# Nanobody edits at a helical site on DEHA2G17182p

A lone tyrosine sits among leucines and acidic residues on a largely helical surface of DEHA2G17182p, a protein from the yeast family Debaryomycetaceae. The binder modelled against this surface is a 120-residue nanobody. All structures and binding effects described here are inferred by computation, and none is measured.

Target sequence: MSAETKPININEFQIAIKDLSDENLHSIKNQLINSISKLEDTDDILENEIISTKEEISNLKESESHDQLKNDLDLYSESIEENTIVIENQNQRLVALNEELKRRGLVTSESGKEDNGVYL

Starting nanobody: QVQLQESGGGLVQPGGSLRLSCAASGSIFSILIMGWYRQTPGNQRELVATINSSGSIAYADSLKGRFTISRENAENTVYLQMNSLKPEDTAIYYCKYLLRGADGATGIYWGQGTQVTVSS

The two are predicted to dock like this:
């Protein structure tokens, strides 16, 4: 992502989460899981839109419209790149959260304290 | 969170005109592409027109000259002016936006569609 996106860096995030309650950690974890899932779905939609736009370009005779739709392809591709960087940053935060939960003895297998729970 | 709403469809005689509007609402940071598509029964959606953030426009070849796309940035609204309407223009018209939400993620949004019927 661009320098204009100003998330807390991973080192600052790792320090900050040590002061949070167990409930806040689980809530943030669930928010990240949901956000990553939505971004991955969005990227799939964007990939399909790139395919559709290439087909539209091949069906048009007007070269000015070709150039304009090619600019749209660039926008779709840039959007995927930006979303991918956000996903990578959120995965780094998810790893840090899981390490802190493990340090507190709160990470269990498929069940346990998180059973029946969507923390968000 | 982001919602698109089309309006302006209806019944019109051949040779008549309609103006479609599509307004985007919600937590929007920027809009990259606005567009119109249409769908007749038994067929896939087809391109009508797009306009991007730089003002560049593409039209389906057969519609250029009769249809005009425009935008109003202050209202997050795209318009489609349809002139010299023909029975074959009968379709459900959908707006589509590529936009970046306030969460920094970029995605594609579709409206629910508005019916245009050109009866002889």
């Amino acid at each position: 992502m661009s320098a204009e996106t100003k998330p807390i860096n991973i080192n600052e995030f790792q320090i900050a989460i040590k002061d949070l309650s167990d409930e806040n950690l689980h809530s943030i974890k669930n928010q990240l899981i949901n956000s990553i899932s939505k971004l991955e779905d969005t990227d799939d939609i964007l990939e399909n839109e790139i395919i559709s736009t290439k087909e539209e370009i091949s069906n048009l005779k007007e070269s000015e419209s070709h150039d304009q739709l090619k600019n749209d392809l660039d926008l779709y591709s840039e959007s995927i790149e930006e979303n991918t960087i956000v996903i990578e940053n959120q995965n780094q935060r998810l790893v840090a959260l899981n390490e802190e939960l493990k340090r507190r003895g709160l990470v269990t297998s498929e069940s346990g304290k998180e059973d029946n729970g969507v923390y968000l | 969170q982001v919602q698109l709403q089309e309006s302006g469809g209806g019944l019109v005689q051949p040779g008549g005109s309609l103006r479609l509007s599509c307004a985007a609402s919600g937590s929007i940071f920027s809009i990259l592409i606005m567009g119109w598509y249409r769908q007749t029964p038994g067929n896939q959606r087809e391109l009508v027109a797009t306009i991007n953030s730089s003002g560049s426009i593409a039209y389906a070849d057969s519609l250029k000259g009769r249809f005009t796309i425009s935008r109003e940035n202050a209202e997050n609204t795209v318009y489609l002016q349809m002139n010299s309407l023909k029975p074959e223009d009968t379709a459900i018209y959908y707006c589509k936006y590529l936009l970046r939400g306030a969460d920094g993620a970029t995605g594609i949004y579709w409206g629910q569609g508005t019916q245009v019927t050109v009866s002889s």

Residues are numbered sequentially along each chain, not by an antibody scheme. In the starting model, the tyrosine, target Y76, meets binder I33 from CDR1 and K96 and L98 from CDR3, while CDR2 lies along target S65, Q68 and L69. Each mutant carries one binder edit and is compared with the best design so far, whose sequence it otherwise shares.

## 1. L32->G

Benchmarked against the starting design, L32->G ranks far lower for predicted binding. This CDR1 leucine only grazes target L75 and S79, yet the glycine mutant cannot be placed reliably on the target. Such light contact hardly explains the loss. The leucine may support the shape of its loop, which glycine would make more flexible.

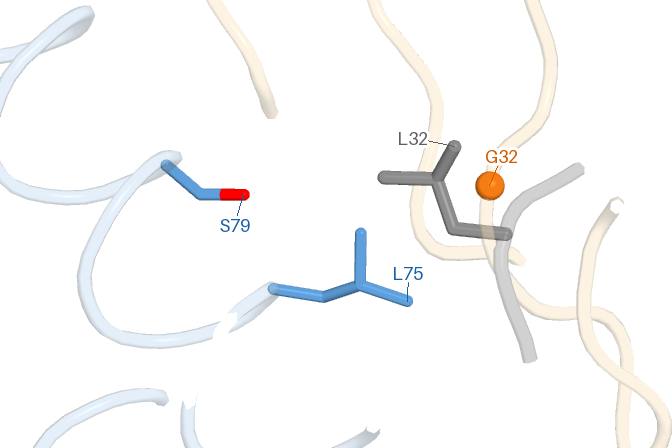
L32->G beside target L75 and S79, with the old side chain in gray, the new in orange and target residues in blue. Each close-up shows one of several predicted models, with close polar atoms joined by dashes; the text counts only contacts that most of the models share.

## 2. A58->V

If A58->V is made, binding is predicted to be far poorer. The CDR2 alanine rests against target S65 and L69 while its backbone hydrogen-bonds to Q68. With valine, no dependable arrangement of the complex emerges, suggesting that the backbone approaches too closely to leave room for a branched side chain.

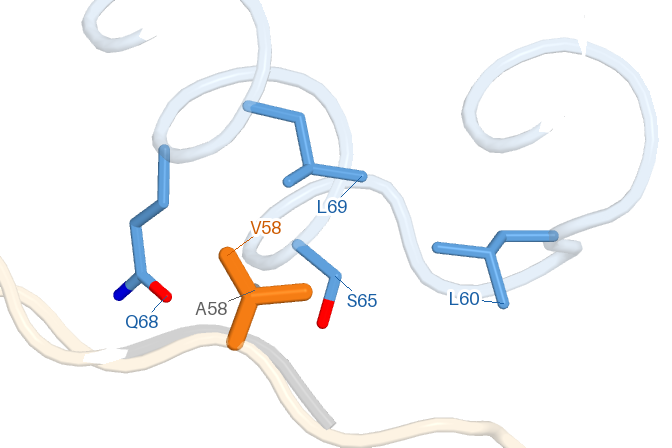
A58->V laid onto the earlier pose, with target L60, S65, Q68 and L69.

## 3. L98->Y

The computed consequence of L98->Y is a large loss in binding. The CDR3 leucine makes hydrophobic contact with target L75 and Y76, whereas the tyrosine mutant has no well-defined docking. A rigid ring with a polar tip probably fits this spot poorly.

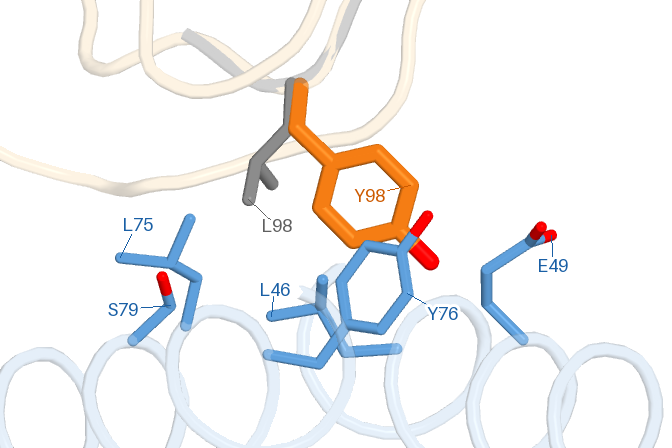
L98->Y laid onto the earlier pose, with target L46, E49, L75, Y76 and S79.

## 4. T106->H

T106->H is predicted to improve binding greatly. The CDR3 threonine touches target S79 and hydrogen-bonds through its backbone to N83. Histidine keeps these interactions, extends to E82 and hydrogen-bonds to both S79 and E82. Its longer, polar side chain seems well matched to this hydrophilic patch, although binder K64 loses its close packing with target E62. The edit is carried forward.

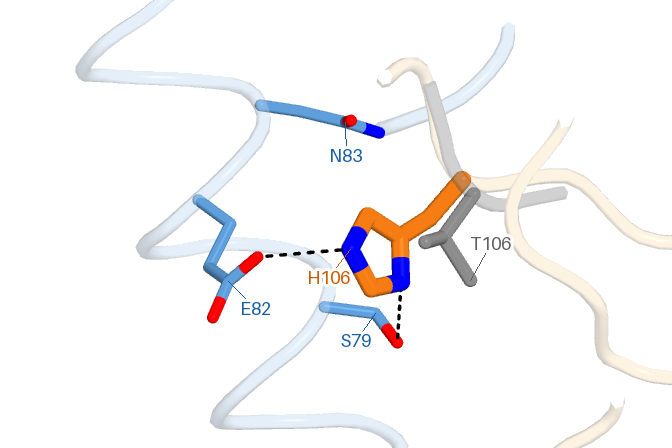
T106->H with target S79, E82 and N83.

## 5. G104->F

Due to G104->F, the modelled interaction is undermined. The CDR3 glycine brushes target N83 and V86, and phenylalanine retains only the faint contact with N83. The ring gains no steady hydrophobic partner and may restrict a bend that glycine allows.

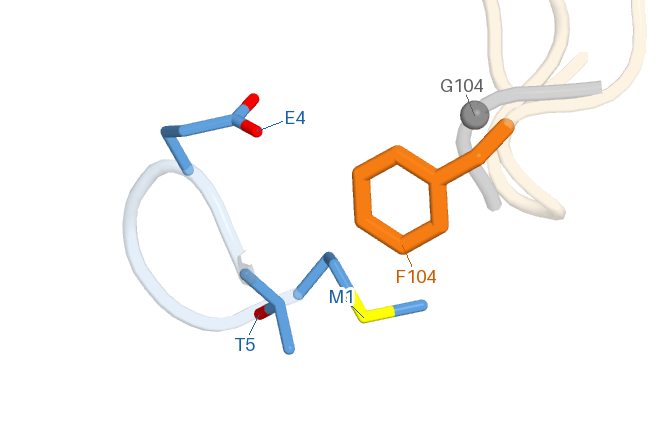
G104->F with target M1, E4 and T5.

## 6. A102->W

Against the target, A102->W is predicted to perform about on par with the best design so far. The CDR3 alanine has no persistent contact, and tryptophan merely skims target E4 and T5, while binder S56 loses a hydrogen bond to target Q68. Bulk appears tolerated here but unproductive, and alanine stays.

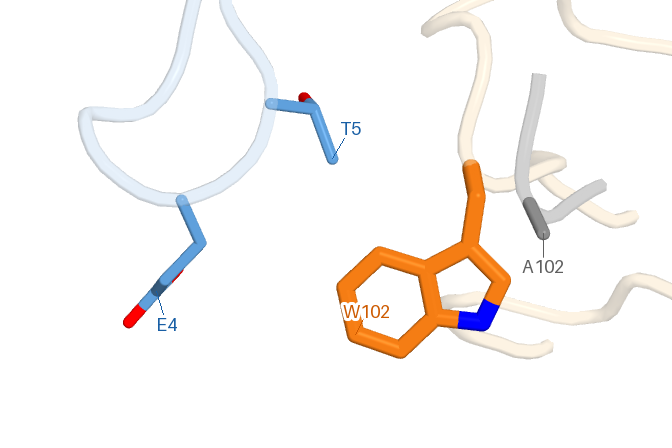
A102->W with target E4 and T5.

## 7. K96->Y

Compared with the best design so far, K96->Y ranks far lower for predicted binding. The CDR3 lysine forms a salt bridge with target E49 and a hydrogen bond to Y76. Tyrosine replaces neither, and the nanobody shifts. Binder S54 and S56 find new hydrogen bonds along target Q68 and D72, but binder I33 leaves D72 and L75, and binder T50 loses its bond to D72. The lysine therefore seems to help fix the binder's position.

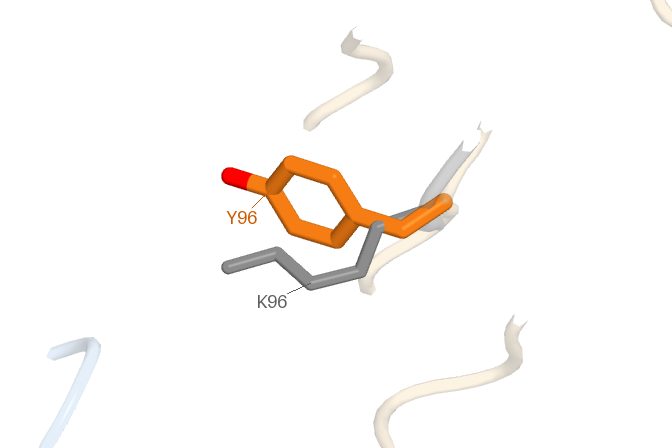
K96->Y with the old binder laid onto the new pose, where no target residue is close enough to be drawn.

## 8. S56->M

With S56->M, binding is expected to be poorer. The CDR2 serine touches and hydrogen-bonds to target Q68; methionine gives up that bond and spreads across D67, Q68 and N71. Binder T50 switches its hydrogen bond from target D72 to Q68, N52 gains one to target N71, and A58 loses its packing with target S65 and L69. A long nonpolar side chain on this polar surface apparently unsettles its neighbours.

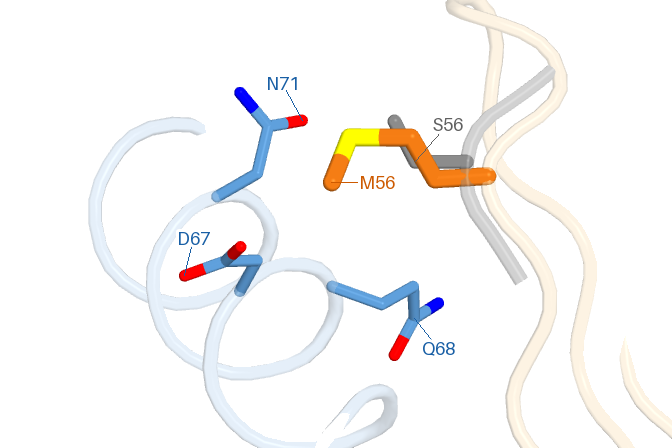
S56->M with target D67, Q68 and N71.

## 9. L98->M

For L98->M, the predicted effect on binding is a large loss. Leucine's fit against target L75 and Y76 gives way to a complex whose arrangement is uncertain. Methionine is hydrophobic and similar in size, so this result and the tyrosine mutant together suggest that leucine's compact, branched shape matters.

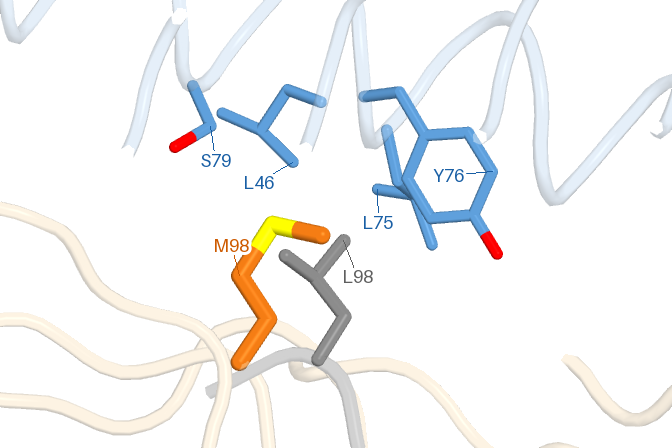
L98->M with target L46, L75, Y76 and S79.

## 10. D103->L

D103->L probably impairs binding, according to the prediction. Neither side chain at this CDR3 position holds a steady contact with the target. Elsewhere, binder A58 gains contact with target Q68, while binder N52 loses its hydrogen bond to target D72 and its packing with L75. Local contacts do not explain the result, and any effect is presumably indirect.

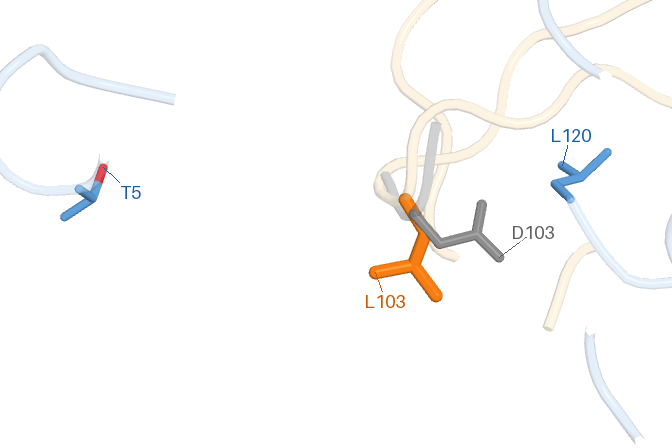
D103->L with target T5 and L120.

## 11. I108->L

Owing to I108->L, the modelled interaction is reinforced. The CDR3 isoleucine lies against target I45, L46, E49 and Y76, whereas leucine engages only I45 and E49. In CDR2, the backbones of binder I57 and A58 regain hydrogen bonds to target Q68, while S56 loses its own. Moving the branch point may preserve the hydrophobic contact while letting the whole binder seat better. The edit is carried forward alongside H106.

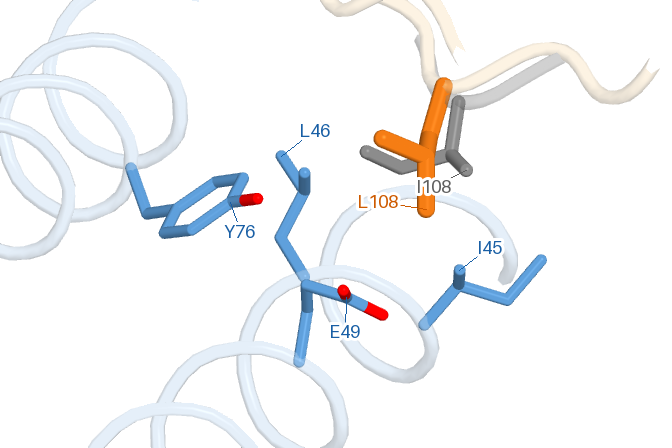
I108->L with target I45, L46, E49 and Y76.

## 12. R100->K

In predicted binding, R100->K performs about as well as the best design so far. The CDR3 arginine pairs with target E82 in the starting model but has no steady contact in the current one. Lysine restores that salt bridge without evident benefit, perhaps because water competes for both charges. Arginine stays.

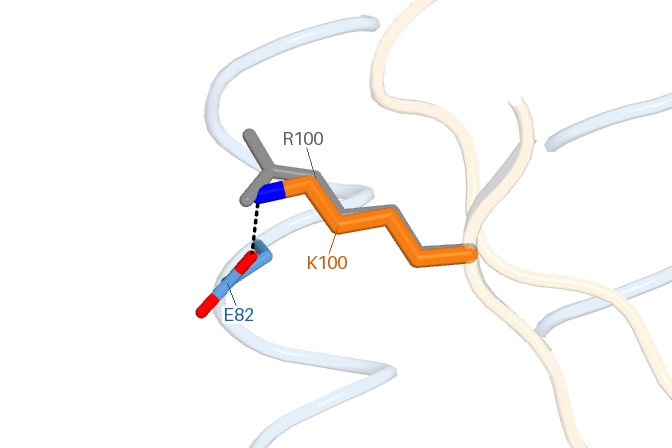
R100->K with target E82.

## 13. Y59->K

Set against the best design so far, Y59->K ranks lower for predicted binding. The CDR2 tyrosine lightly touches target L60 and S65, and lysine makes a backbone hydrogen bond to S65. Binder S56 regains its bond to target Q68, but the I57 and A58 backbones lose theirs, and N52 loses its bond to target D72. The ring may help hold CDR2 in place.

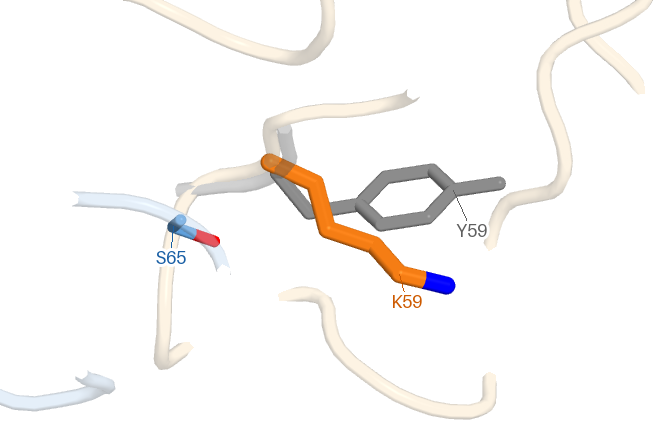
Y59->K with target S65.

## 14. L108->N

If L108->N is made, binding is expected to be far poorer. Leucine sits against target I45 and E49, but the asparagine mutant yields no trustworthy placement. The two side chains have similar shapes, which points to a need for nonpolar character beside I45.

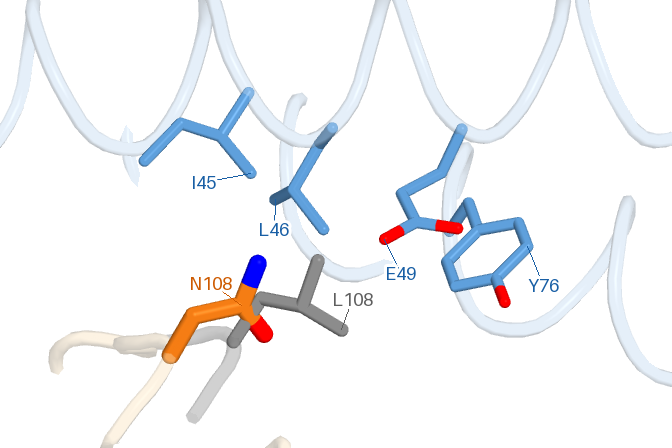
L108->N with target I45, L46, E49 and Y76.

## 15. L108->Y

The modelled consequence of L108->Y is a large loss in binding. Tyrosine keeps contact with target I45 but leaves E49, reaching K38 and D41 and hydrogen-bonding to both as the nanobody moves. Binder L32, I33 and N52 gain contacts with target L75, E49 and Y76, respectively. However, I33 separates from target D72 and L75, and binder T50 loses its bond to D72. The ring seems too large for the original seating.

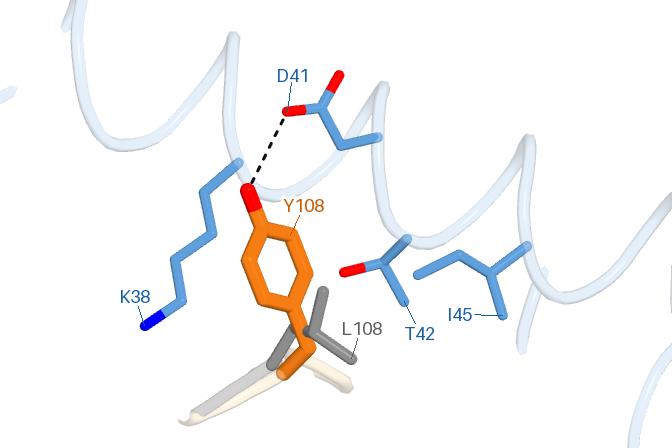
L108->Y with the old binder laid onto the new pose, showing target K38, D41, T42 and I45.

## 16. L98->W

L98->W is predicted to impair binding severely. Where leucine nestles against target L75 and Y76, tryptophan leaves the binder without a reliable position. As with tyrosine and methionine, a longer side chain appears unable to reproduce leucine's fit.

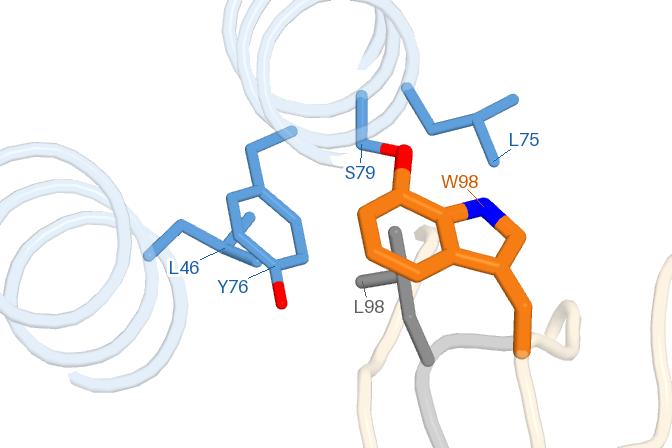
L98->W with target L46, L75, Y76 and S79.

## The resulting design and what the target favors

The best design overall combines T106->H and I108->L. It ranks far above the start for predicted binding, and its modelled interface is moderately confident.

Final nanobody: QVQLQESGGGLVQPGGSLRLSCAASGSIFSILIMGWYRQTPGNQRELVATINSSGSIAYADSLKGRFTISRENAENTVYLQMNSLKPEDTAIYYCKYLLRGADGAHGLYWGQGTQVTVSS

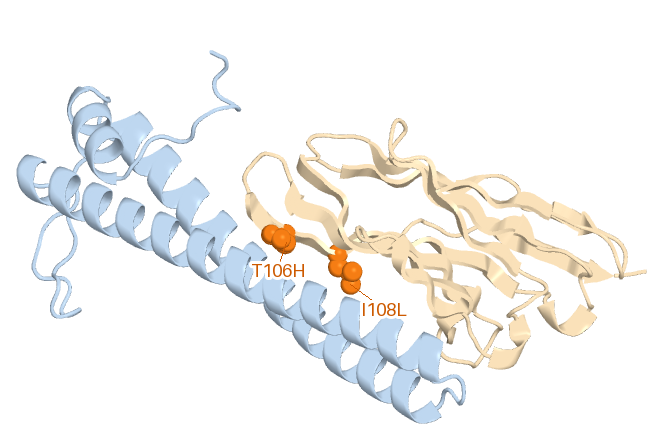
The final complex, with the target in pale blue, the binder in pale orange and side chains that differ from the start as orange spheres.

The predictions favor a closely fitted hydrophobic centre with polar partners around it. Binder L98, beside I33, covers target L75 and Y76, and no tested replacement for that leucine is tolerated. Binder position 108 prefers a medium-sized aliphatic side chain against target I45 and E49, with leucine ahead of isoleucine. Binder K96 supplies a positive charge to target E49 and a hydrogen bond to Y76, while histidine at binder position 106 suits target S79 and E82.

In CDR2, the models favor small residues at 56 and 58 and tyrosine at 59, with the backbone bonded to target Q68 and binder T50 and N52 bonded to target D72. Binder L32, D103 and G104 are best retained despite making little direct contact. The predictions disfavor aromatic rings at binder positions 96, 98 and 108, a polar amide at 108, and added hydrophobic bulk at 56, 58, 103 or 104. New contacts offer little when they come at the expense of those that seat the binder.